# Reading a nanobody interface on the carrier domain of criC

The target is the carrier domain of the nonribosomal peptide synthetase criC from *Aspergillus cristatus*, and the binder is a nanobody.

Target: SGPLTIDQTIIKGLQQVLGISQSEINMKDSAVFQGVHSLAAARLSTFCRHHGYNVSVESILTEPSLHALVEKNRHET

Starting binder: EVQLVESGGGLVQAGESLRLSCAASGSISDAILAGWYRQPPGKQREGVAAILSGGYLHYAESVKGRFAISKANAKNTVYLQMNSLRPEDTAVYYCKVMKGGLAYWGQGTQVTVSS

Co-folded model of the target and the binder:
Amino acid sequence: SGPLTIDQTIIKGLQQVLGISQSEINMKDSAVFQGVHSLAAARLSTFCRHHGYNVSVESILTEPSLHALVEKNRHET
Amino acid sequence: EVQLVESGGGLVQAGESLRLSCAASGSISDAILAGWYRQPPGKQREGVAAILSGGYLHYAESVKGRFAISKANAKNTVYLQMNSLRPEDTAVYYCKVMKGGLAYWGQGTQVTVSS
């Protein structure tokens, strides 16, 4: 159907970058708790850009939760 | 391959402390992440505390100031010091280590905090 939303993009990116299933992802946890560190953060950022979202490596590593990461990027253009 | 065994769980009263240990069967000095996660009754597993490569510490907001994570590379062991325990800290606590592109999990240790 349509293009992915920001939250769908981040979830799918985590699955591809880390090789984990969606059931292993808790949106209340930070990307860091999911195992995202240095190279994985760059790969996730690149994945998001390919789907039209400019999600910075800094935000991936510093936002307190995936929910917060989604909300920060929902309003950026 | 790495096997992880947690210990130190138990039943305590609110306000008391516990120290959890996670013994690894191999080196953890090169792990990109070593950490503690918990699954409260009827809830999804959630992150508690982690040590990232470079020595950076990461804590869930709900445990900051009460819990402290550390590791002893010479003993291949990760620790979680849990102070000022609350009933909402009740959960099965799991150790996780990520290295070599893989994630390894322990079987868990029960922590129960009564009021």

Structures and binding effects in this document are computed, not measured. Residues are numbered sequentially along each chain shown.

## Leu33, Ala50, Leu52 and His58

The first baseline is the starting binder, and the first candidate carries Leu33Glu/His58Phe. Following these mutations, the binder–target complex shows severely impaired binding in the prediction. In the baseline, CDR1 residue Leu33 lightly touches the target's Val32 and Gly35. His58, in CDR2, hydrogen-bonds to the target's Ser30 and packs against its Val32 and Phe33. The model cannot place the variant reliably, so no new contacts can be read. One plausible problem is Glu33, which brings a negative charge to a largely nonpolar spot. The baseline stays.

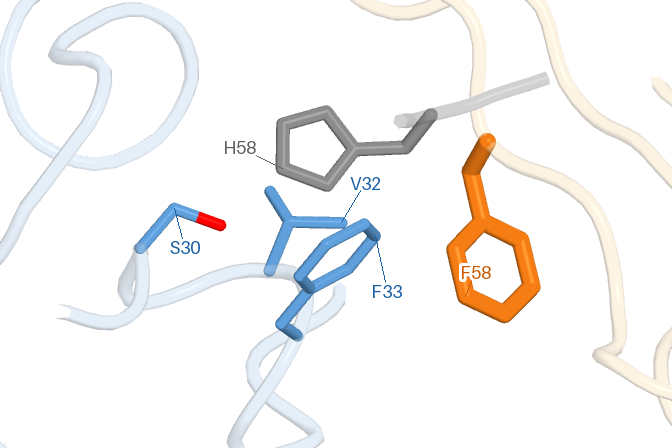
Close-up of His58Phe with the target's Ser30, Val32 and Phe33 (old side chain gray, new one orange, target residues blue). The close-ups each come from a single predicted structure, whose polar contacts are dashed; the discussion ignores those that don't recur across predictions.

The next candidate changes three CDR2 residues: Ala50Ser/Leu52His/His58Met. With these mutations, the binder may well bind the target far less avidly, according to the model. Ala50 normally sits against the target's Phe33, and Leu52 against its Val32 and His37. Again the variant has no dependable placement. Met58 cannot make the hydrogen bond that His58 gives to the target's Ser30, which may contribute, but three changes at once leave the blame shared. The baseline is unchanged.

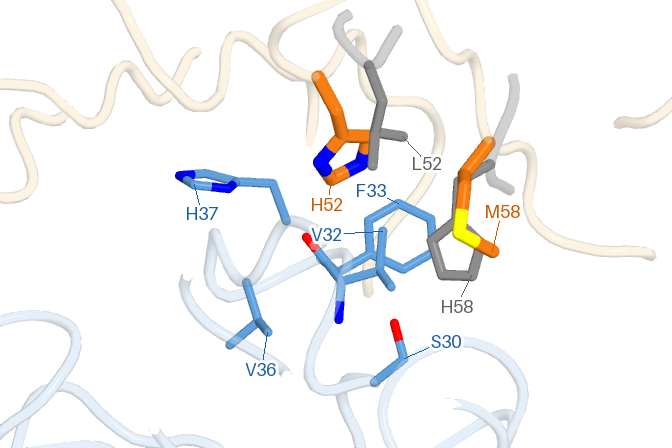
Close-up of Leu52His and His58Met with the target's Ser30, Val32, Phe33, Val36 and His37.

## Residues 30, 32, 52 and 53

Now consider Asp30Asn in CDR1 with Ser53Asp in CDR2. When you put Asp30Asn/Ser53Asp into the binder, predicted affinity for the target holds at about the same level. Neither original residue has a lasting contact with the target. Asn30 gains none, and Asp53 only grazes the target's His37. With so little contact before or after, a small effect is what you might expect. The baseline is kept.

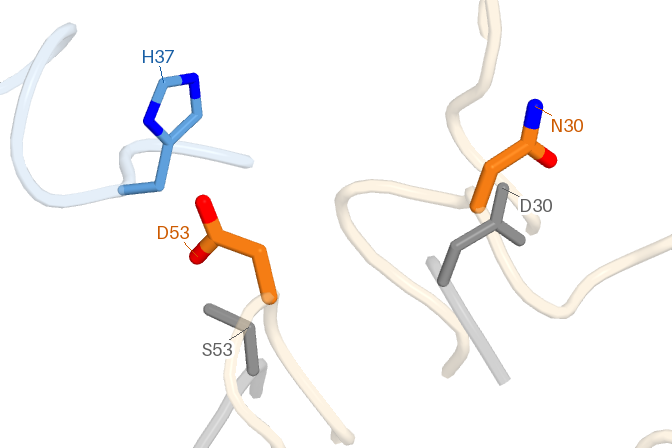
Close-up of Asp30Asn and Ser53Asp with the target's His37.

The next candidate is Ile32Val/Leu52Arg/Ser53Leu. Relative to the baseline, it probably binds about the same, by the model's estimate. Val32 of the binder packs against the target's His37, which Ile32 only grazed. Arg52 keeps the contact with the target's Val32 but exchanges His37 for Leu61. Leu53, like Ser53, finds no lasting partner, and His58 loses its packing on the target's Phe33. These gains and losses may roughly cancel. The mutations are not carried forward.

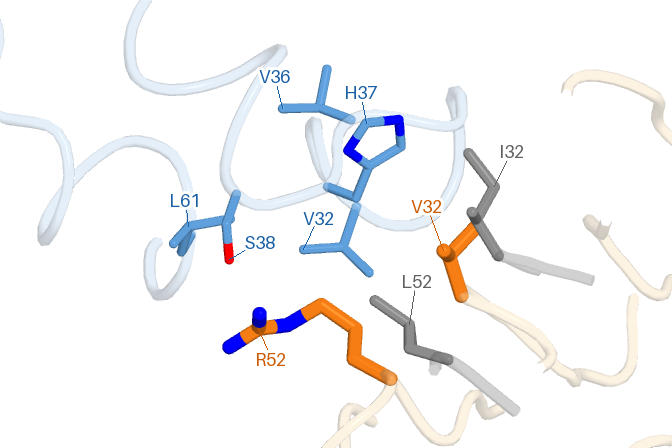
Close-up of Ile32Val and Leu52Arg with the target's Val32, Val36, His37, Ser38 and Leu61.

## Around the target's Phe33

This candidate combines Leu33Gln in CDR1, Ala50Gly in CDR2 and Lys96Tyr in CDR3. The Leu33Gln/Ala50Gly/Lys96Tyr variant is predicted to engage the target much less strongly than the baseline does. In the baseline, Ala50 packs on the target's Phe33, while Lys96 makes light contact with Phe33 and Gln34. No trustworthy arrangement emerges for the variant. Gln33, like the earlier Glu33, puts a polar group where Leu33 meets nonpolar target surface, a possible source of trouble. The baseline remains.

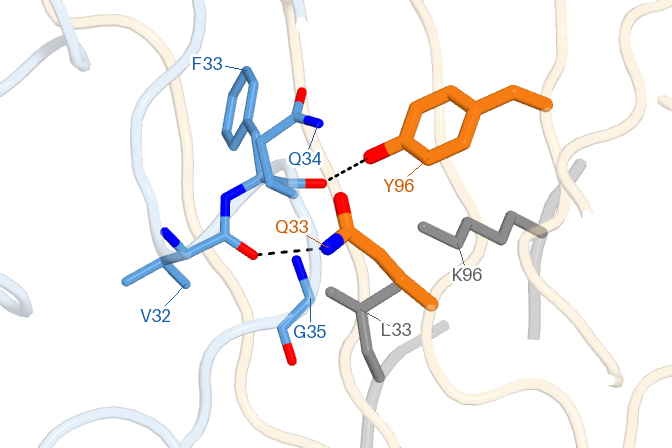
Close-up of Leu33Gln and Lys96Tyr with the target's Val32, Phe33, Gln34 and Gly35.

The next candidate pairs two CDR2 mutations, Ala50Gln/His58Ile. Following them, the complex shows strongly impaired binding in the prediction. Ala50 and His58 both pack on the target's Phe33, and His58 adds contact with Val32 and the hydrogen bond to Ser30. The variant's own contacts cannot be read with confidence. Gln50 is larger and more polar than Ala50, so it may fit poorly against Phe33, though Ile58 could be equally responsible. The baseline does not move.

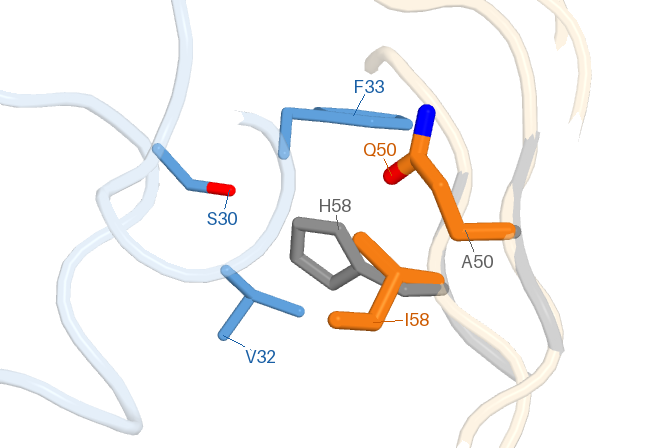
Close-up of Ala50Gln and His58Ile, with the variant laid onto the earlier design's pose, and the target's Ser30, Val32 and Phe33.

Leu52Phe/His58Arg also falls in CDR2. With it, the binder may well bind the target far less avidly, again as a prediction. Leu52 packs on the target's Val32 and His37, beside the contacts of His58. The model settles on no clear interface for the pair. Both new side chains are larger, and Arg58 is also positively charged, so crowding is a reasonable suspicion. The baseline carries on as before.

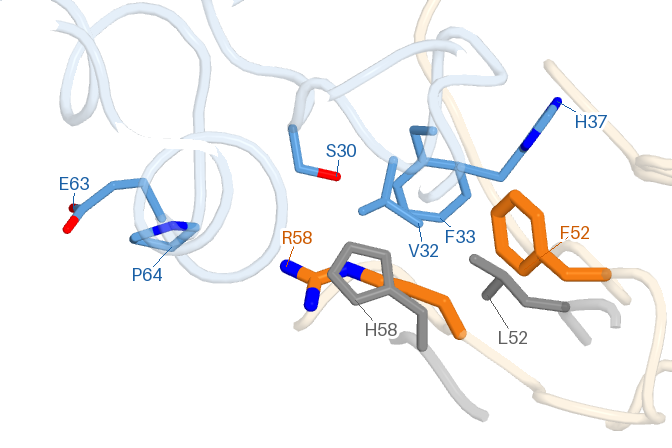
Close-up of Leu52Phe and His58Arg with the target's Ser30, Val32, Phe33, His37, Glu63 and Pro64.

## CDR3 residues 98 and 102

Here the mutations are Met98Leu/Leu102Arg, both in CDR3. When you put them into the binder, predicted affinity for the target rises plainly. Met98 packs on the target's Gly35; Leu98 packs instead on Ile20, in a loop. Residue 102 has no lasting contact in either version. The nonpolar match between Leu98 and Ile20 may help, but the two mutations were not separated. Both are carried forward, and this candidate becomes the baseline.

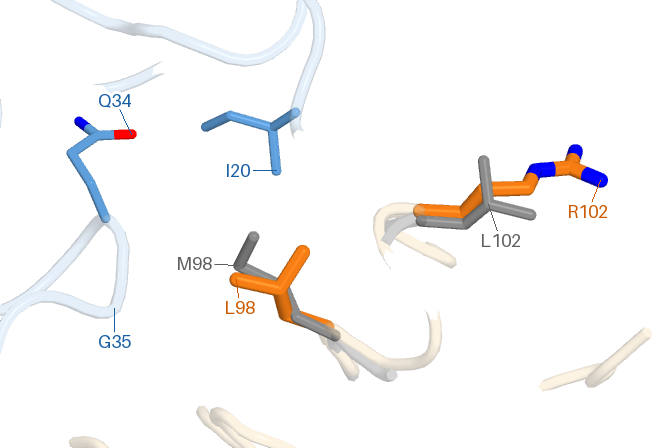
Close-up of Met98Leu and Leu102Arg, with the old binder laid onto the new pose, and the target's Ile20, Gln34 and Gly35.

## CDR1 and CDR2 on the new baseline

Leu33Gln/Tyr56Leu/His58Phe is built on that new baseline. Relative to it, this candidate probably binds much worse. Leu33 now packs on the target's Phe33 and Gly35, Tyr56 on its Val32, and His58 on Val32 and Phe33. None of the replacements can be placed reliably. Gln33 again offers a polar side chain to nonpolar surface, which may matter, but the other two changes could too. The baseline keeps Leu33, Tyr56 and His58.

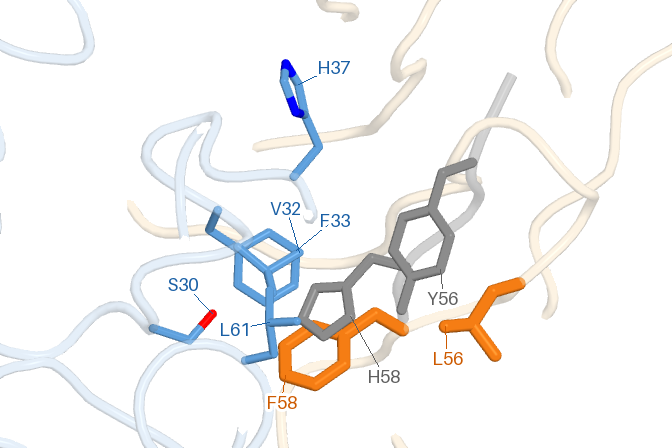
Close-up of Tyr56Leu and His58Phe with the target's Ser30, Val32, Phe33, His37 and Leu61.

## CDR3 and the target's Glu24

The next candidate has Ser53Ala/Tyr56Phe in CDR2 and Ala103Asn in CDR3. This variant is predicted to engage the target far more strongly than the baseline did. Ala103 merely packs on Glu24, in a target helix. Asn103 forms three hydrogen bonds with Glu24: one from its own backbone, one from its side chain to Glu24's backbone, and a third to Glu24. Lys96 also gains a side-chain hydrogen bond to the backbone of the target's Phe33. On the other side, Phe56 swaps packing on Val32 for a light touch on His37, which Ala53 also grazes, and Gly47 loses a backbone hydrogen bond to Asp29. The polar Asn103 is a likely contributor, though not an isolated one. All three mutations join the baseline.

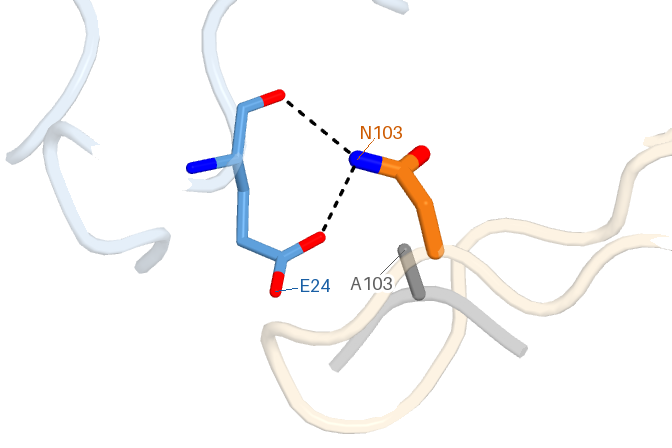
Close-up of Ala103Asn with the target's Glu24.

Next comes Leu52Ile/Lys96His/Asn103Ser. Following these mutations, the complex shows severely impaired binding in the model. The baseline's Leu52 packs on the target's Val32, Gly35 and His37, while Lys96 and Asn103 hold the hydrogen bonds just described. The variant's interface is too uncertain to interpret. Ser103 has a shorter side chain than Asn103 and may reach Glu24 less well. The baseline is retained.

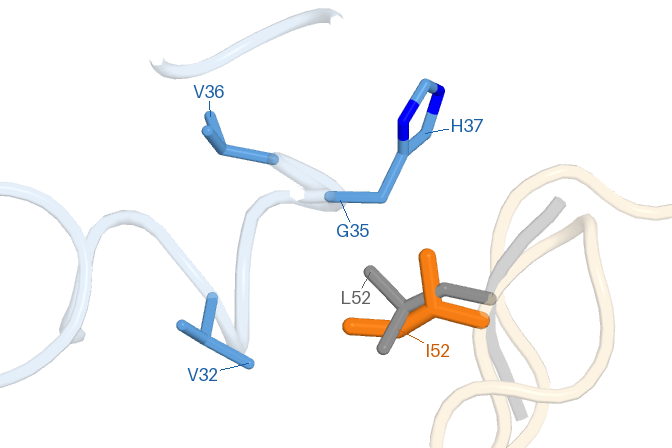
Close-up of Leu52Ile with the target's Val32, Gly35, Val36 and His37.

Lys96Arg/Asn103Ser stays within CDR3. With it, the binder may well bind the target far less avidly, the model suggests. This time the contacts are readable. Arg96 preserves the hydrogen bond to the backbone of the target's Phe33, but Ser103 keeps only one of Asn103's three hydrogen bonds to Glu24. Ile32 also loses its packing on Gly35. The reduced bonding at Glu24 is the clearest candidate cause. Neither mutation is adopted.

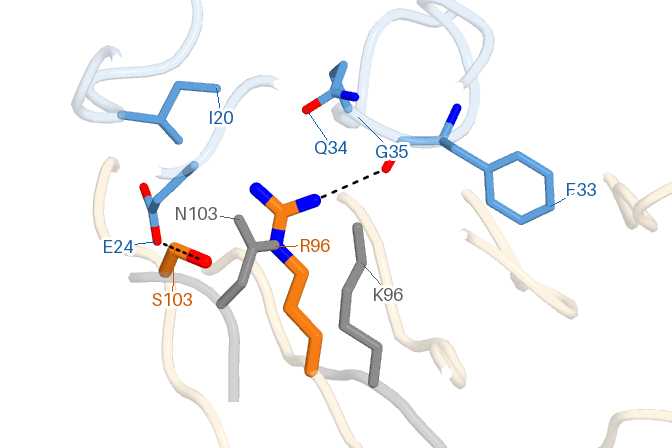
Close-up of Lys96Arg and Asn103Ser with the target's Ile20, Glu24, Phe33, Gln34 and Gly35.

Leu52Met in CDR2 is now joined by Gly101Ser in CDR3. When you put Leu52Met/Gly101Ser into the binder, predicted affinity for the target falls sharply. Met52 still packs on the target's Gly35 and His37 and adds Val36, but gives up Val32. Gly101 lightly touches Gly19, Ile20, Ser21 and Glu24, whereas Ser101 packs on Gly19. Asn103 loses its hydrogen bond to Glu24's backbone, although Gly47 regains its bond to Asp29. The weaker hold on Glu24 may matter, but these modest shifts do not fully explain so large a drop. The baseline stands.

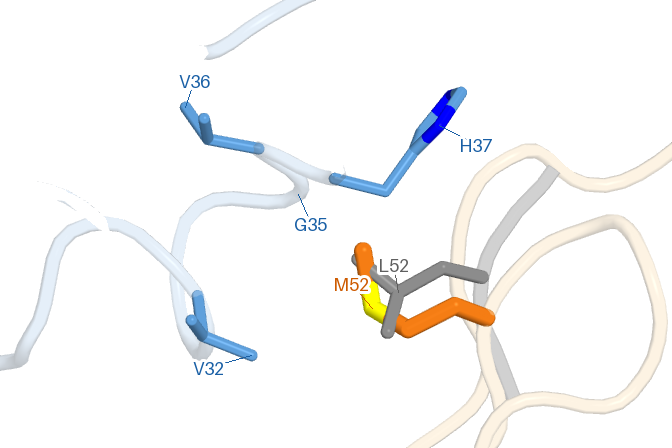
Close-up of Leu52Met with the target's Val32, Gly35, Val36 and His37.

The following candidate is Leu33Tyr/His58Met/Arg102Lys. Relative to the baseline, it probably binds much worse. Arg102 now forms a salt bridge with the target's Glu24, while Leu33 and His58 both pack on Phe33. The replacements have no reliable placement. Lys102 retains the positive charge, so charge alone does not account for the loss; the bulkier, more polar Tyr33 may fit badly. The baseline is untouched.

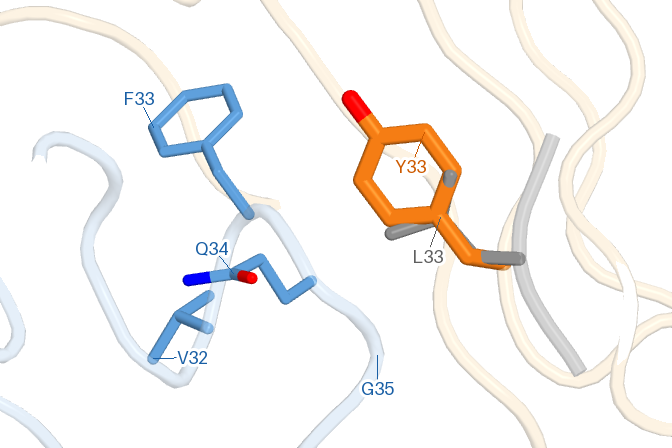
Close-up of Leu33Tyr with the target's Val32, Phe33, Gln34 and Gly35.

Consider next His58Leu/Tyr59Ser in CDR2 with Gly101Asp in CDR3. This variant is predicted to engage the target far less strongly than the baseline does. His58 packs on the target's Val32 and Phe33, Tyr59 brushes Phe33, and Gly101 lies close to Glu24. No firm contacts can be assigned to the new side chains. Asp101 would put a negative charge near the negative Glu24, so repulsion is one possibility. The baseline is kept.

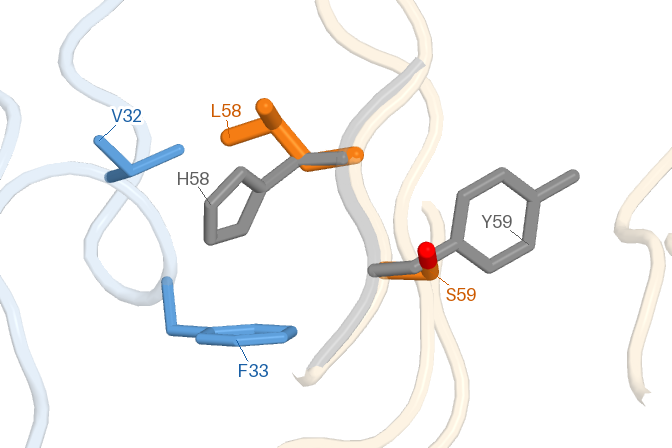
Close-up of His58Leu and Tyr59Ser, with the variant laid onto the earlier design's pose, and the target's Val32 and Phe33.

## Leu98, Ala50 and Phe56

Ser29Ala/Ala34Leu in CDR1 is combined with Leu98Val in CDR3. Following these mutations, the complex shows plainly impaired binding in the prediction. Residues 29 and 34 have no lasting target contact before or after. Leu98 lightly touches the target's Ile20, Gln34 and Gly35, but Val98 reaches only Ile20. Leu33 gains packing on Gln34, and Ile32 loses Gly35. Val98's smaller side chain may cover less of the target. The mutations are set aside.

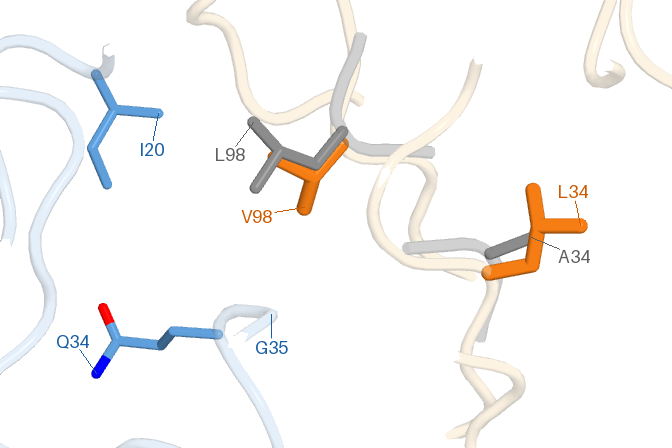
Close-up of Ala34Leu and Leu98Val with the target's Ile20, Gln34 and Gly35.

Ala50Asn/Phe56Trp returns to CDR2. With it, the binder may well bind the target much less avidly, by the model's reckoning. Asn50 still packs on the target's Phe33 and even adds a side-chain hydrogen bond to the backbone of Val32. Leu33 gains packing on Gln34, while Trp56 loses Phe56's light touch on His37. These contacts do not explain the size of the loss. The baseline remains, and the trials end here.

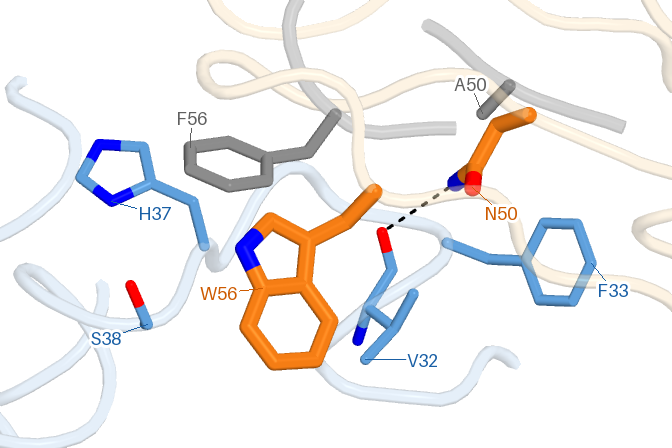
Close-up of Ala50Asn and Phe56Trp with the target's Val32, Phe33, His37 and Ser38.

## The final complex

The best design is the candidate that brought in Ser53Ala/Tyr56Phe/Ala103Asn on top of Met98Leu/Leu102Arg. It is predicted to bind far better than the starting binder, with moderate confidence in its interface.

Final binder: EVQLVESGGGLVQAGESLRLSCAASGSISDAILAGWYRQPPGKQREGVAAILAGGFLHYAESVKGRFAISKANAKNTVYLQMNSLRPEDTAVYYCKVLKGGRNYWGQGTQVTVSS

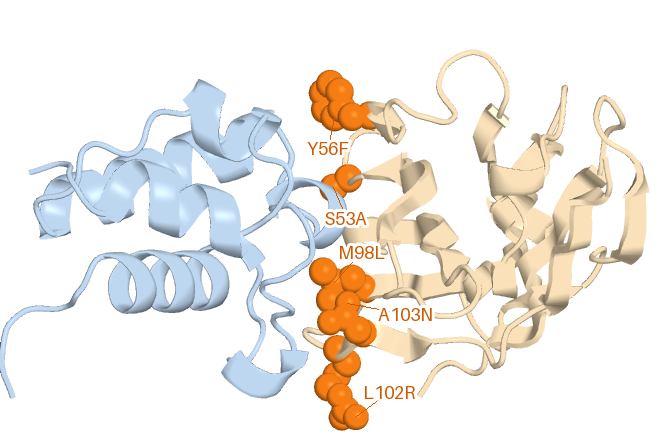
The whole final complex, with the target pale blue, the binder pale orange, and side chains that differ from the start shown as orange spheres.

## What this target wants from a binder

The predictions favor a compact, largely nonpolar surface against the target's Val32, Phe33 and Gly35, flanked by polar contacts at Glu24.

For the nonpolar part, keep Leu33 and the small Ala50. Every replacement tried at either position came with a large predicted loss, though always alongside other mutations. Leu52 also looks valuable, but the evidence is mixed: His, Phe, Ile and Met appeared in much weaker candidates, while Arg appeared in one that held level. His58 deserves particular care, since Phe, Met, Ile, Leu and Arg all accompanied large losses. In CDR3, Leu98 is favored over Met and Val, again only in combinations.

For the polar part, Asn103 is the most informative position. Its hydrogen bonds to Glu24 arrived with the largest gain, and both candidates with Ser103 fell far behind. Arg102 adds a salt bridge to Glu24, and Lys96 a hydrogen bond to Phe33's backbone; keep both, remembering that neither was tested alone. Leave Gly101 small and uncharged.

Positions 30 and 53 appear more tolerant, as they make little contact. Phe56 is part of the best design, while Leu and Trp there accompanied losses. Above all, avoid polar or bulky replacements around Phe33, and do not assume that an extra hydrogen bond pays for itself: Asn50 gained one in a candidate predicted to be much weaker.